# Mutations in a minibinder directed at a bacterial DUF2703 domain-containing protein

The surface covered by the binder, on a bacterial DUF2703 domain-containing protein, consisted mainly of loops and short strands bearing both charged and nonpolar side chains. The binder was a 70-residue miniprotein.

Target sequence: MDILILYNETCPSFEPALERITEVINDLKISSKIESKLIYNDSEAKKYKFIGSPTIFINGVQFEEVSTDIYRYDNCRTFMKDDGGLSPLPSKKKLIQILTDQGRNNV

Starting binder sequence: QREMRPDSARGEPDDVTEIEFEDRDRIRVTFNSGTVHRVPAAIFGGLSLREIAARFREAGYSVTILRDDQ

Folding the sequences together gives this model.
Amino acid sequence: MDILILYNETCPSFEPALERITEVINDLKISSKIESKLIYNDSEAKKYKFIGSPTIFINGVQFEEVSTDIYRYDNCRTFMKDDGGLSPLPSKKKLIQILTDQGRNNV
Amino acid sequence: QREMRPDSARGEPDDVTEIEFEDRDRIRVTFNSGTVHRVPAAIFGGLSLREIAARFREAGYSVTILRDDQ
Repeated sequence: MDILILYNETCPSFEPALERITEVINDLKISSKIESKLIYNDSEAKKYKFIGSPTIFINGVQFEEVSTDIYRYDNCRTFMKDDGGLSPLPSKKKLIQILTDQGRNNV
Repeated sequence: QREMRPDSARGEPDDVTEIEFEDRDRIRVTFNSGTVHRVPAAIFGGLSLREIAARFREAGYSVTILRDDQ
């Protein structure tokens, strides 16, 4: 299980998002490699398909993917709540679902 | 009382309260905490600010649209 978290220094959500992802991984007892990468200009944002902090890839697939070709290094990423609201953090329920599906081979 | 309940999202620091276009590709989102996030407009799949606000209001959020000369 490979997890890549792209972040910037402008938006405050990286540390709480990393904490939540780590919590889910530990609860599910799956083996994973978590890497993080600082994005500090628009050229890097385009290269890594960073759409805002945090941008999360699980086995190379963007979590809650958004179709866009606009990449700005100082953007924040937000995620949909189950109630229709907006959150600065990835949904724990959705993380559990996708990591369980991807990590089913860890016994 | 700690964390034993399924909580309402209303009145929470991360409740969305204001939205406006920052530029053609970004929406400025203000949360109840006062925190402001500049997010890609693409997150909303091409909806107008009015449609976005209506969606949040339907979910129970008290959202204000800020426009040209608010």

In the starting model, the binder's fourth strand lay against target Cys76, with a backbone hydrogen bond from binder Arg38. Binder Asp23 and Arg26 formed salt bridges with target Arg72 and Asp74, respectively, while several other binder side chains met the target segment from Met80 to Leu86.

Nothing was measured in a laboratory: every structure and every effect came from computational prediction. Each trial introduced a mutation into the parent, meaning the best binder so far, and was compared with it.

## Trial 1: Val29→Ala

After Val29→Ala, the predicted affinity for the target was lower. Val29, in the binder's third strand, had rested against target Leu86, whereas alanine made no steady contact. Removing two methyl groups probably left the side chain too short to reach the leucine. The parent was retained.

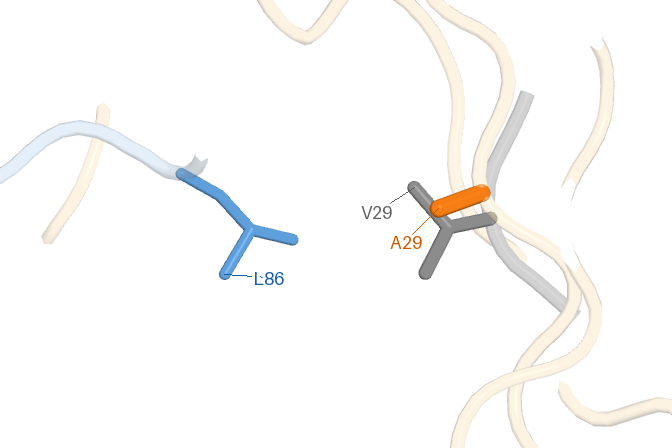
Val29→Ala beside target Leu86, with the old side chain in gray, the new one in orange and the target in blue. Here and below, any dashes link polar atoms that lie close in one sampled model; the text counts only contacts that most of the models share.

## Trial 2: Glu58→Lys

With Glu58→Lys, binding was expected to increase relative to the parent. Neither side chain at this helix position touched the target steadily, although binder Ile43 gained a contact with target Val66. The charge reversal may have acted indirectly, as no local contact explained it. This variant became the parent.

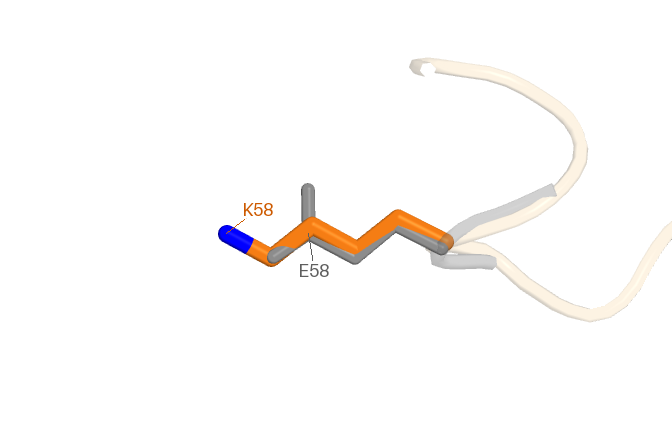
Glu58→Lys, with no target residue close enough to be drawn.

## Trial 3: Asp25→Glu

Asp25→Glu weakened predicted binding. The loop residue stayed against target Ile70 and added a salt bridge to target Arg72, but binder Asp23 lost its own bridge to that arginine, and binder Pro40 left target Asn75. The longer side chain may have disturbed its neighbours more than the new ion pair could repay. It was discarded.

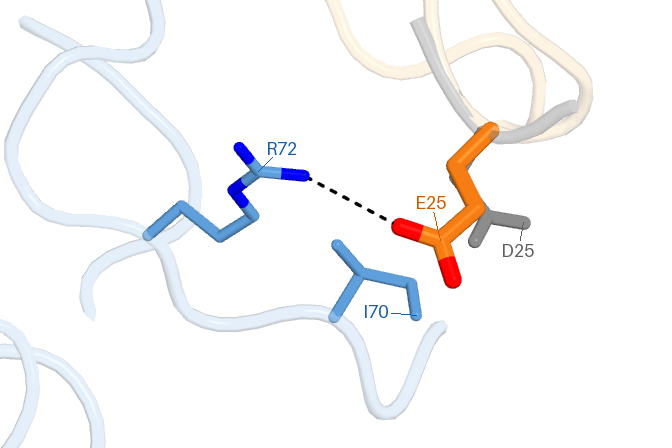
Asp25→Glu with target Ile70 and Arg72.

## Trial 4: Arg55→Gln

The computed outcome for Arg55→Gln, against the parent, was a loss. In this parent the helix arginine had no steady target contact, and glutamine made none. Binder Arg26 gained packing against target Asn75, which did not explain the decline. Arginine was kept.

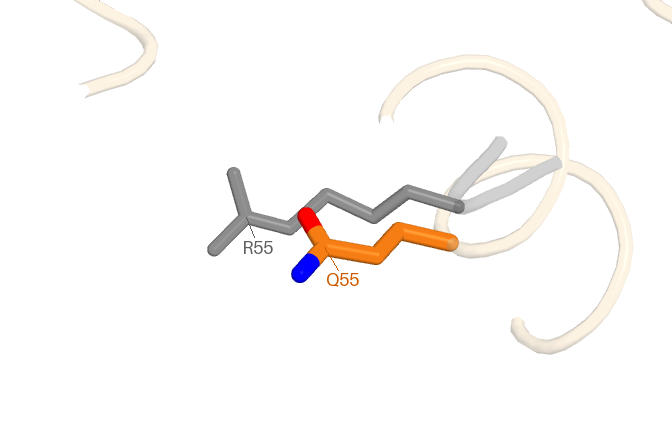
Arg55→Gln, with no target residue near enough to show.

## Trial 5: Tyr61→Glu

Should the binder carry Tyr61→Glu, its affinity was predicted to fall sharply. The loop tyrosine had hydrogen-bonded to target Lys81 and Asp83 and lain against target Asp83 and Gly85. With glutamate, the binder could not be placed reliably. Losing the ring and bringing a negative charge near target Asp83 were both plausible causes. The parent was unchanged.

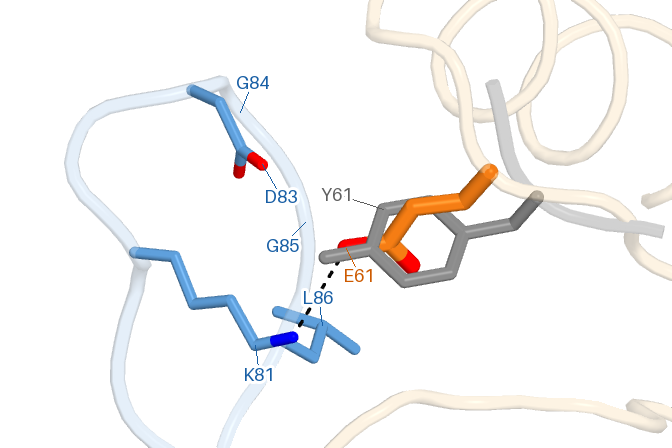
Tyr61→Glu with target Lys81, Asp83, Gly84, Gly85 and Leu86.

## Trial 6: Asp25→Arg

Asp25→Arg left the modelled binder holding the target far less tightly. Arginine kept the contact with target Ile70 and formed a salt bridge with target Asp69. As with glutamate, however, binder Asp23 and Pro40 parted from target Arg72 and Asn75. Losses with either charge suggested that this loop suited the short aspartate, which was retained.

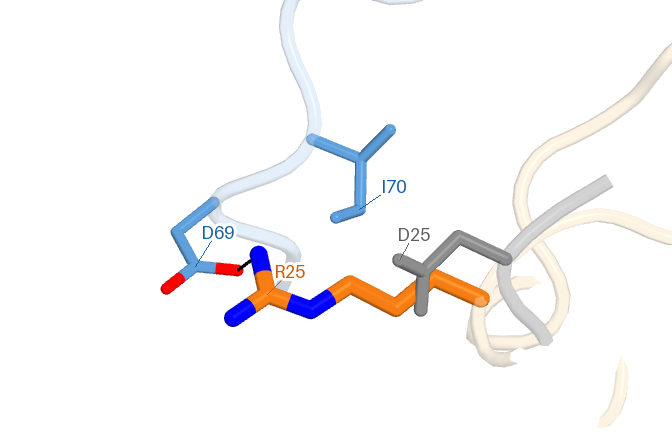
Asp25→Arg with target Asp69 and Ile70.

## Trial 7: Phe56→Ile

After Phe56→Ile, the computed affinity was lower. The helix phenylalanine had covered target Gly85 and Leu86, while isoleucine reached only the leucine. Binder Asp14 exchanged its salt bridge to target Lys81 for contact with target Pro88, and binder Ala59 met target Asp83. A flat ring probably fitted the exposed glycine backbone better than a branched chain. Phenylalanine stayed.

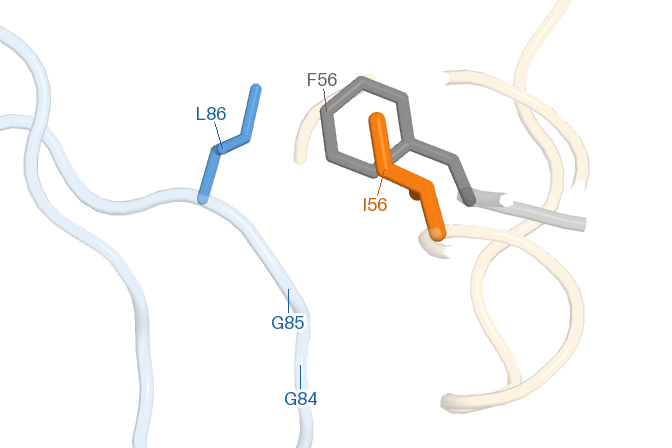
Phe56→Ile with target Gly84, Gly85 and Leu86.

## Trial 8: Asp23→Leu

Once Asp23→Leu was introduced, binding was expected to decrease greatly relative to the parent. Asp23, in the binder's second strand, had paired with target Arg72, and the variant yielded no dependable model of the complex. Leucine cannot form a salt bridge, so the result suggested that this pair helped position the binder. The mutation was dropped.

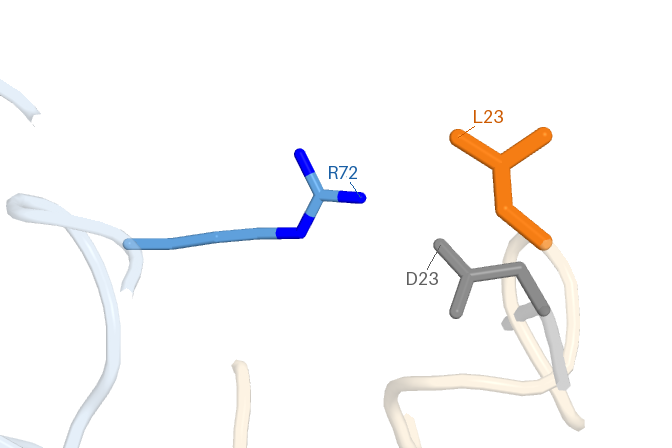
Asp23→Leu with target Arg72.

## Trial 9: Pro6→Leu

Pro6→Leu improved predicted binding. Neither residue made steady target contact from this position in the first strand. Elsewhere, binder Ile43 moved from target Val66 to Leu86, and binder Tyr61 lost its hydrogen bonds to target Lys81 and Asp83. Replacing proline restores a backbone amide hydrogen and may have regularized the strand, though the contacts established no cause. The new parent carried Leu6 and Lys58.

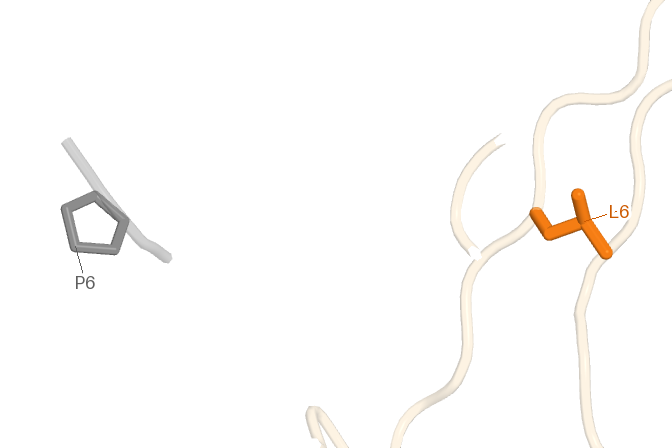
Pro6→Leu, with the old binder laid onto the new pose and no target residue close enough to draw.

## Trial 10: Ala42→Ile

For Ala42→Ile, the predicted outcome relative to the parent was a large loss. The loop alanine had only grazed target Val66, Ser67 and Thr68, and with isoleucine the binder's placement became uncertain. There may have been too little room beside this target loop for a bulky, branched residue. Alanine was retained.

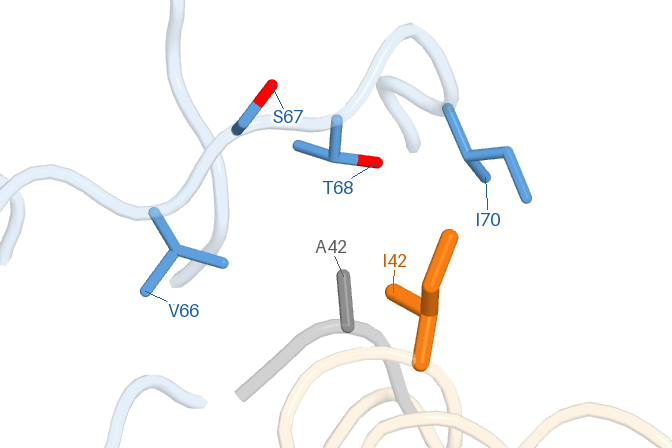
Ala42→Ile with target Val66, Ser67, Thr68 and Ile70.

## Trial 11: Phe56→Leu

If the binder carried Phe56→Leu, its affinity was expected to fall. Unlike isoleucine, leucine preserved contact with both target Gly85 and Leu86. Binder Ile43 moved back from target Leu86 to Val66, and binder Asp14 and His37 met target Pro88. Both aliphatic replacements had fared worse, suggesting that the ring's shape mattered beyond simply reaching these residues. Phenylalanine was again kept.

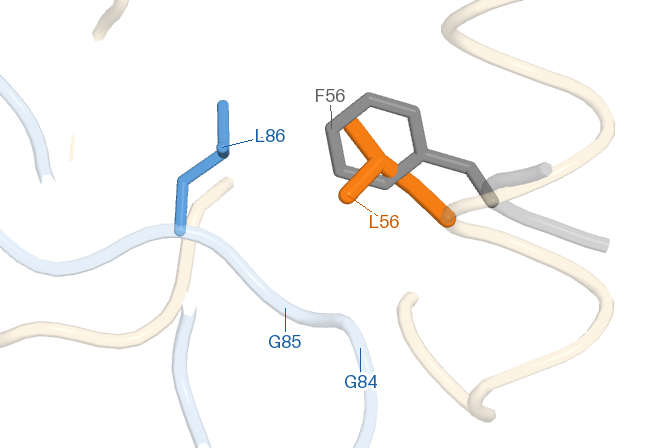
Phe56→Leu with target Gly84, Gly85 and Leu86.

## Trial 12: Asp14→Lys

Asp14→Lys was predicted to leave the binder less tightly bound. The loop aspartate had formed a salt bridge with target Lys81, whereas lysine found no steady partner, and binder Phe56 lost contact with target Gly85. The reversal presumably replaced an attraction with a repulsion. It was not carried forward.

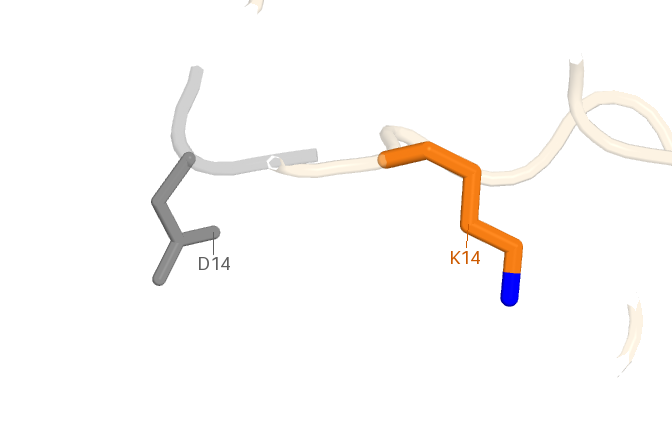
Asp14→Lys, with the old binder laid onto the new pose and no target residue near enough to show.

## Trial 13: Val39→Glu

After Val39→Glu, the modelled affinity was much lower. Valine, in the fourth strand, had sat against target Cys76. Glutamate touched target Cys76, Arg77 and Thr78 and hydrogen-bonded to the threonine's backbone and side chain, while binder Tyr61 regained its hydrogen bonds. However, binder Asp14 and Asp23 lost their salt bridges, and binder Ile43 left target Leu86. Accommodating a longer, charged residue apparently cost more than the added contacts provided, and the parent stood.

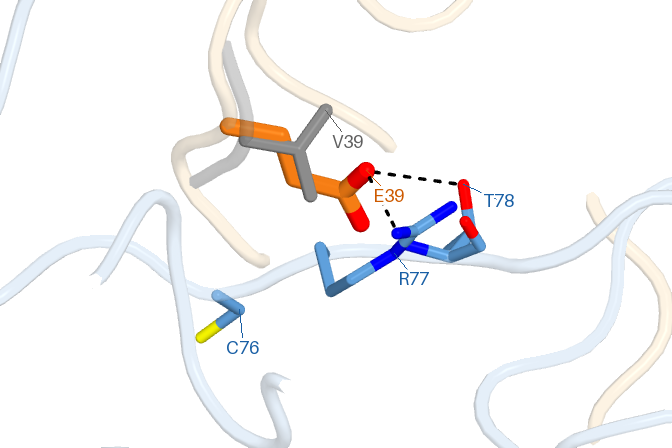
Val39→Glu with target Cys76, Arg77 and Thr78.

## Trial 14: Val16→Glu

With Val16→Glu, binding was expected to drop steeply from that of the parent. The loop valine had lightly brushed target Leu86, and glutamate made no steady contact. The binder shifted, bringing its Met4 onto target Pro12, breaking the salt bridges of its Asp14 and Asp23, and separating its Phe31 from target Pro88. A charge was probably ill suited to the edge of this nonpolar patch. Valine stayed.

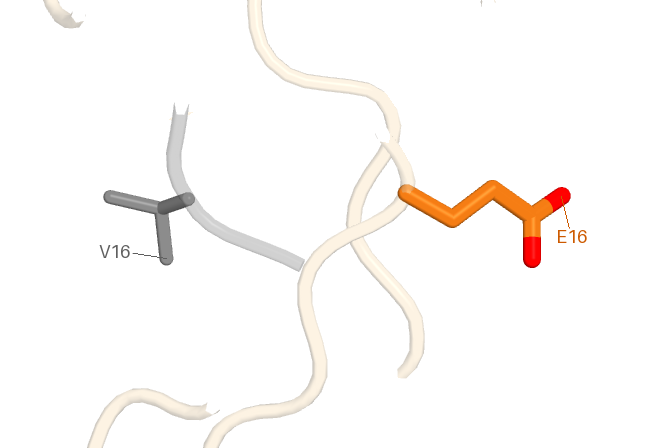
Val16→Glu, with the old binder laid onto the new pose and no target residue within drawing range.

## Trial 15: Arg55→Gln

Arg55→Gln, now made in the parent containing Leu6, again weakened computed binding. Here the arginine had made glancing contact with target Met80 and Gly84, while glutamate had no steady partner. Because the earlier loss occurred without any steady contact, an indirect role in charge balance or helix stability seemed possible. Arginine was retained.

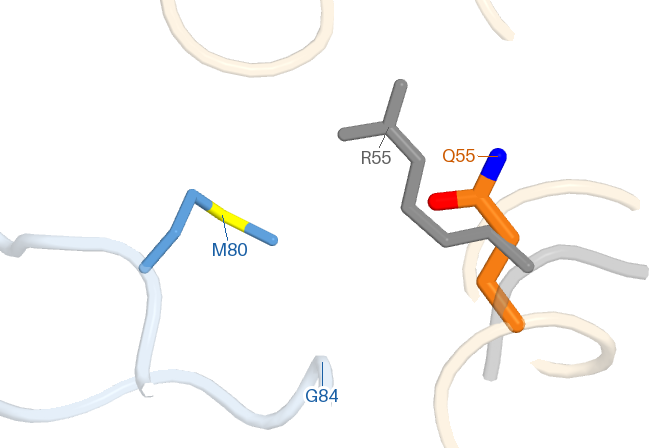
Arg55→Gln with target Met80 and Gly84.

## Trial 16: Val39→Trp

Compared with the parent, the predicted result of Val39→Trp was a large loss. Tryptophan extended the contact from target Cys76 to Arg77 and Thr78, but the binder shifted. Its Met4 met target Pro12, Ser13 and Pro16, its Asp14 and Asp23 lost their salt bridges, and its Phe31 left target Pro88. Together with the glutamate result, this suggested a size limit at this position. Valine was kept.

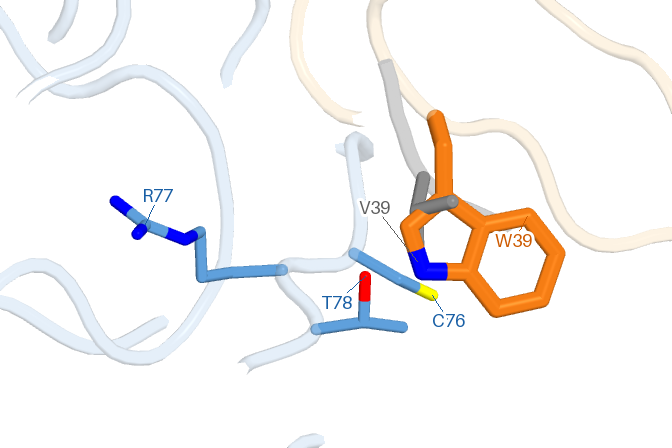
Val39→Trp with target Cys76, Arg77 and Thr78.

## Trial 17: Asp25→Met

Should the binder carry Asp25→Met, its affinity was predicted to fall substantially. Methionine, like aspartate, lay against target Ile70, and binder His37 moved from target Pro12 to Pro88. The salt bridge of binder Asp23 survived, so its rupture could not explain every loss at position 25. All three replacements were longer than aspartate, which may have better supported the loop's shape. The parent was unchanged.

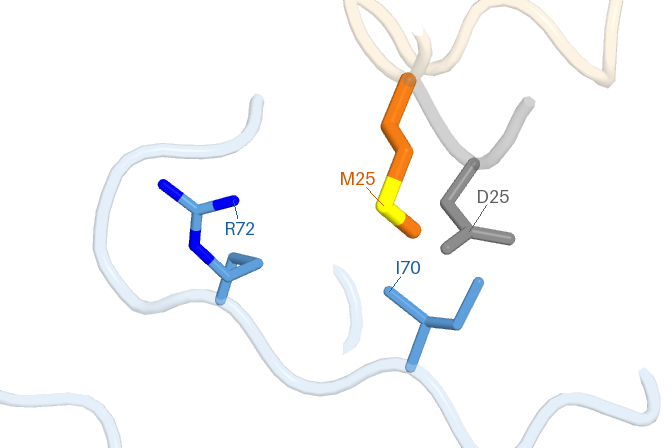
Asp25→Met with target Ile70 and Arg72.

## Trial 18: Pro40→Thr

In the prediction, Pro40→Thr left the binder attached less tightly. Proline, in the fourth strand, had rested on target Asn75, whereas threonine only skimmed target Ile51, Thr68, Asn75 and Cys76. Binder Val39 and Tyr61 gained contacts, but binder Phe44 lost target Leu86. The rigid proline ring probably provided a closer fit, and it was retained.

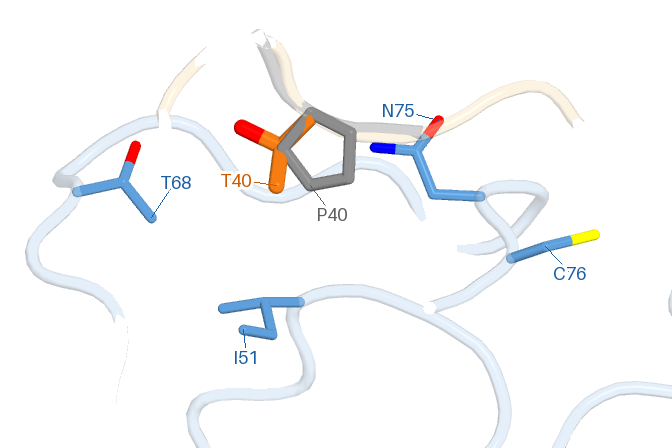
Pro40→Thr with target Ile51, Thr68, Asn75 and Cys76.

## Trial 19: Ile27→Val

After Ile27→Val, the predicted affinity was higher. Neither residue at this third-strand position touched the target steadily, but binder Val39 gained contact with target Arg77. Removing one carbon may have let the neighbouring strand settle differently, although the contacts left the cause uncertain. The mutation was carried forward.

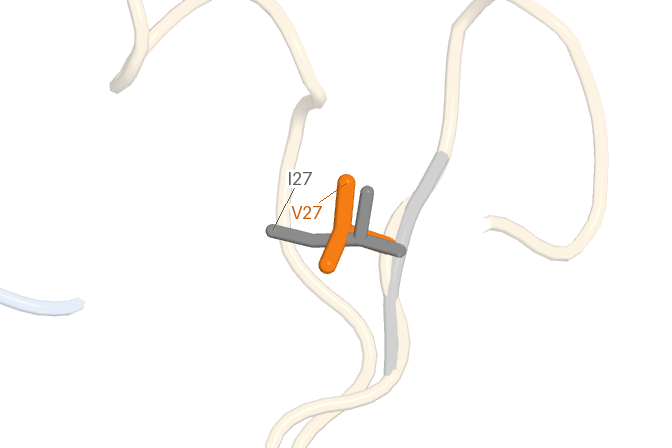
Ile27→Val, with no target residue close enough to be drawn.

## Pro6→Leu/Ile27→Val/Glu58→Lys

The best design overall carried Pro6→Leu/Ile27→Val/Glu58→Lys. Its predicted binding was far better than that of the starting binder, and its interface was modelled with confidence. None of the three mutated residues made steady contact with the target.

Final binder sequence: QREMRLDSARGEPDDVTEIEFEDRDRVRVTFNSGTVHRVPAAIFGGLSLREIAARFRKAGYSVTILRDDQ

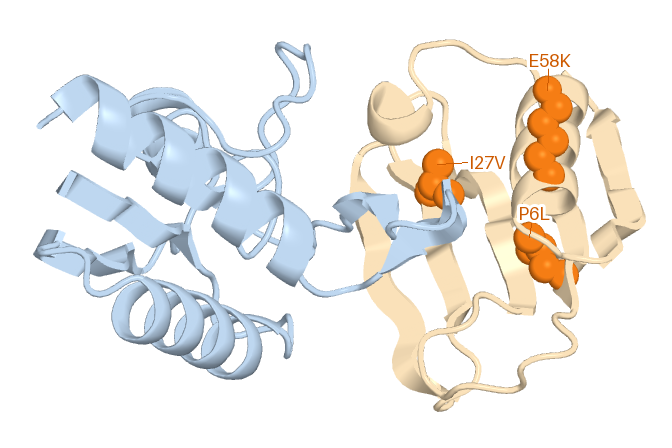
The final complex, with the target in pale blue, the binder in pale orange and the side chains that differ from the start as orange spheres.

The predictions favored nonpolar cover for target Leu86, supplied by binder Val29, Ile43, Phe44 and Phe56, with an aromatic ring preferred at position 56. Along target Asn75 to Arg77, they favored compact Val39 and Pro40 on the binder, next to the backbone hydrogen bond from its Arg38. They also favored acidic binder residues at positions 14 and 23, facing target Lys81 and Arg72. Binder Asp25, Arg55 and Tyr61 were preferred to every replacement tried, for less certain reasons.

The changes to avoid in the binder, according to these predictions, were added bulk at positions 25, 39 and 42, glutamate at 16 or 61, a shorter side chain at 29, and removal of the acid at 14 or 23. New local contacts did not compensate when existing salt bridges were lost. The predicted gains came from keeping the contacting side chains and adjusting the scaffold around them.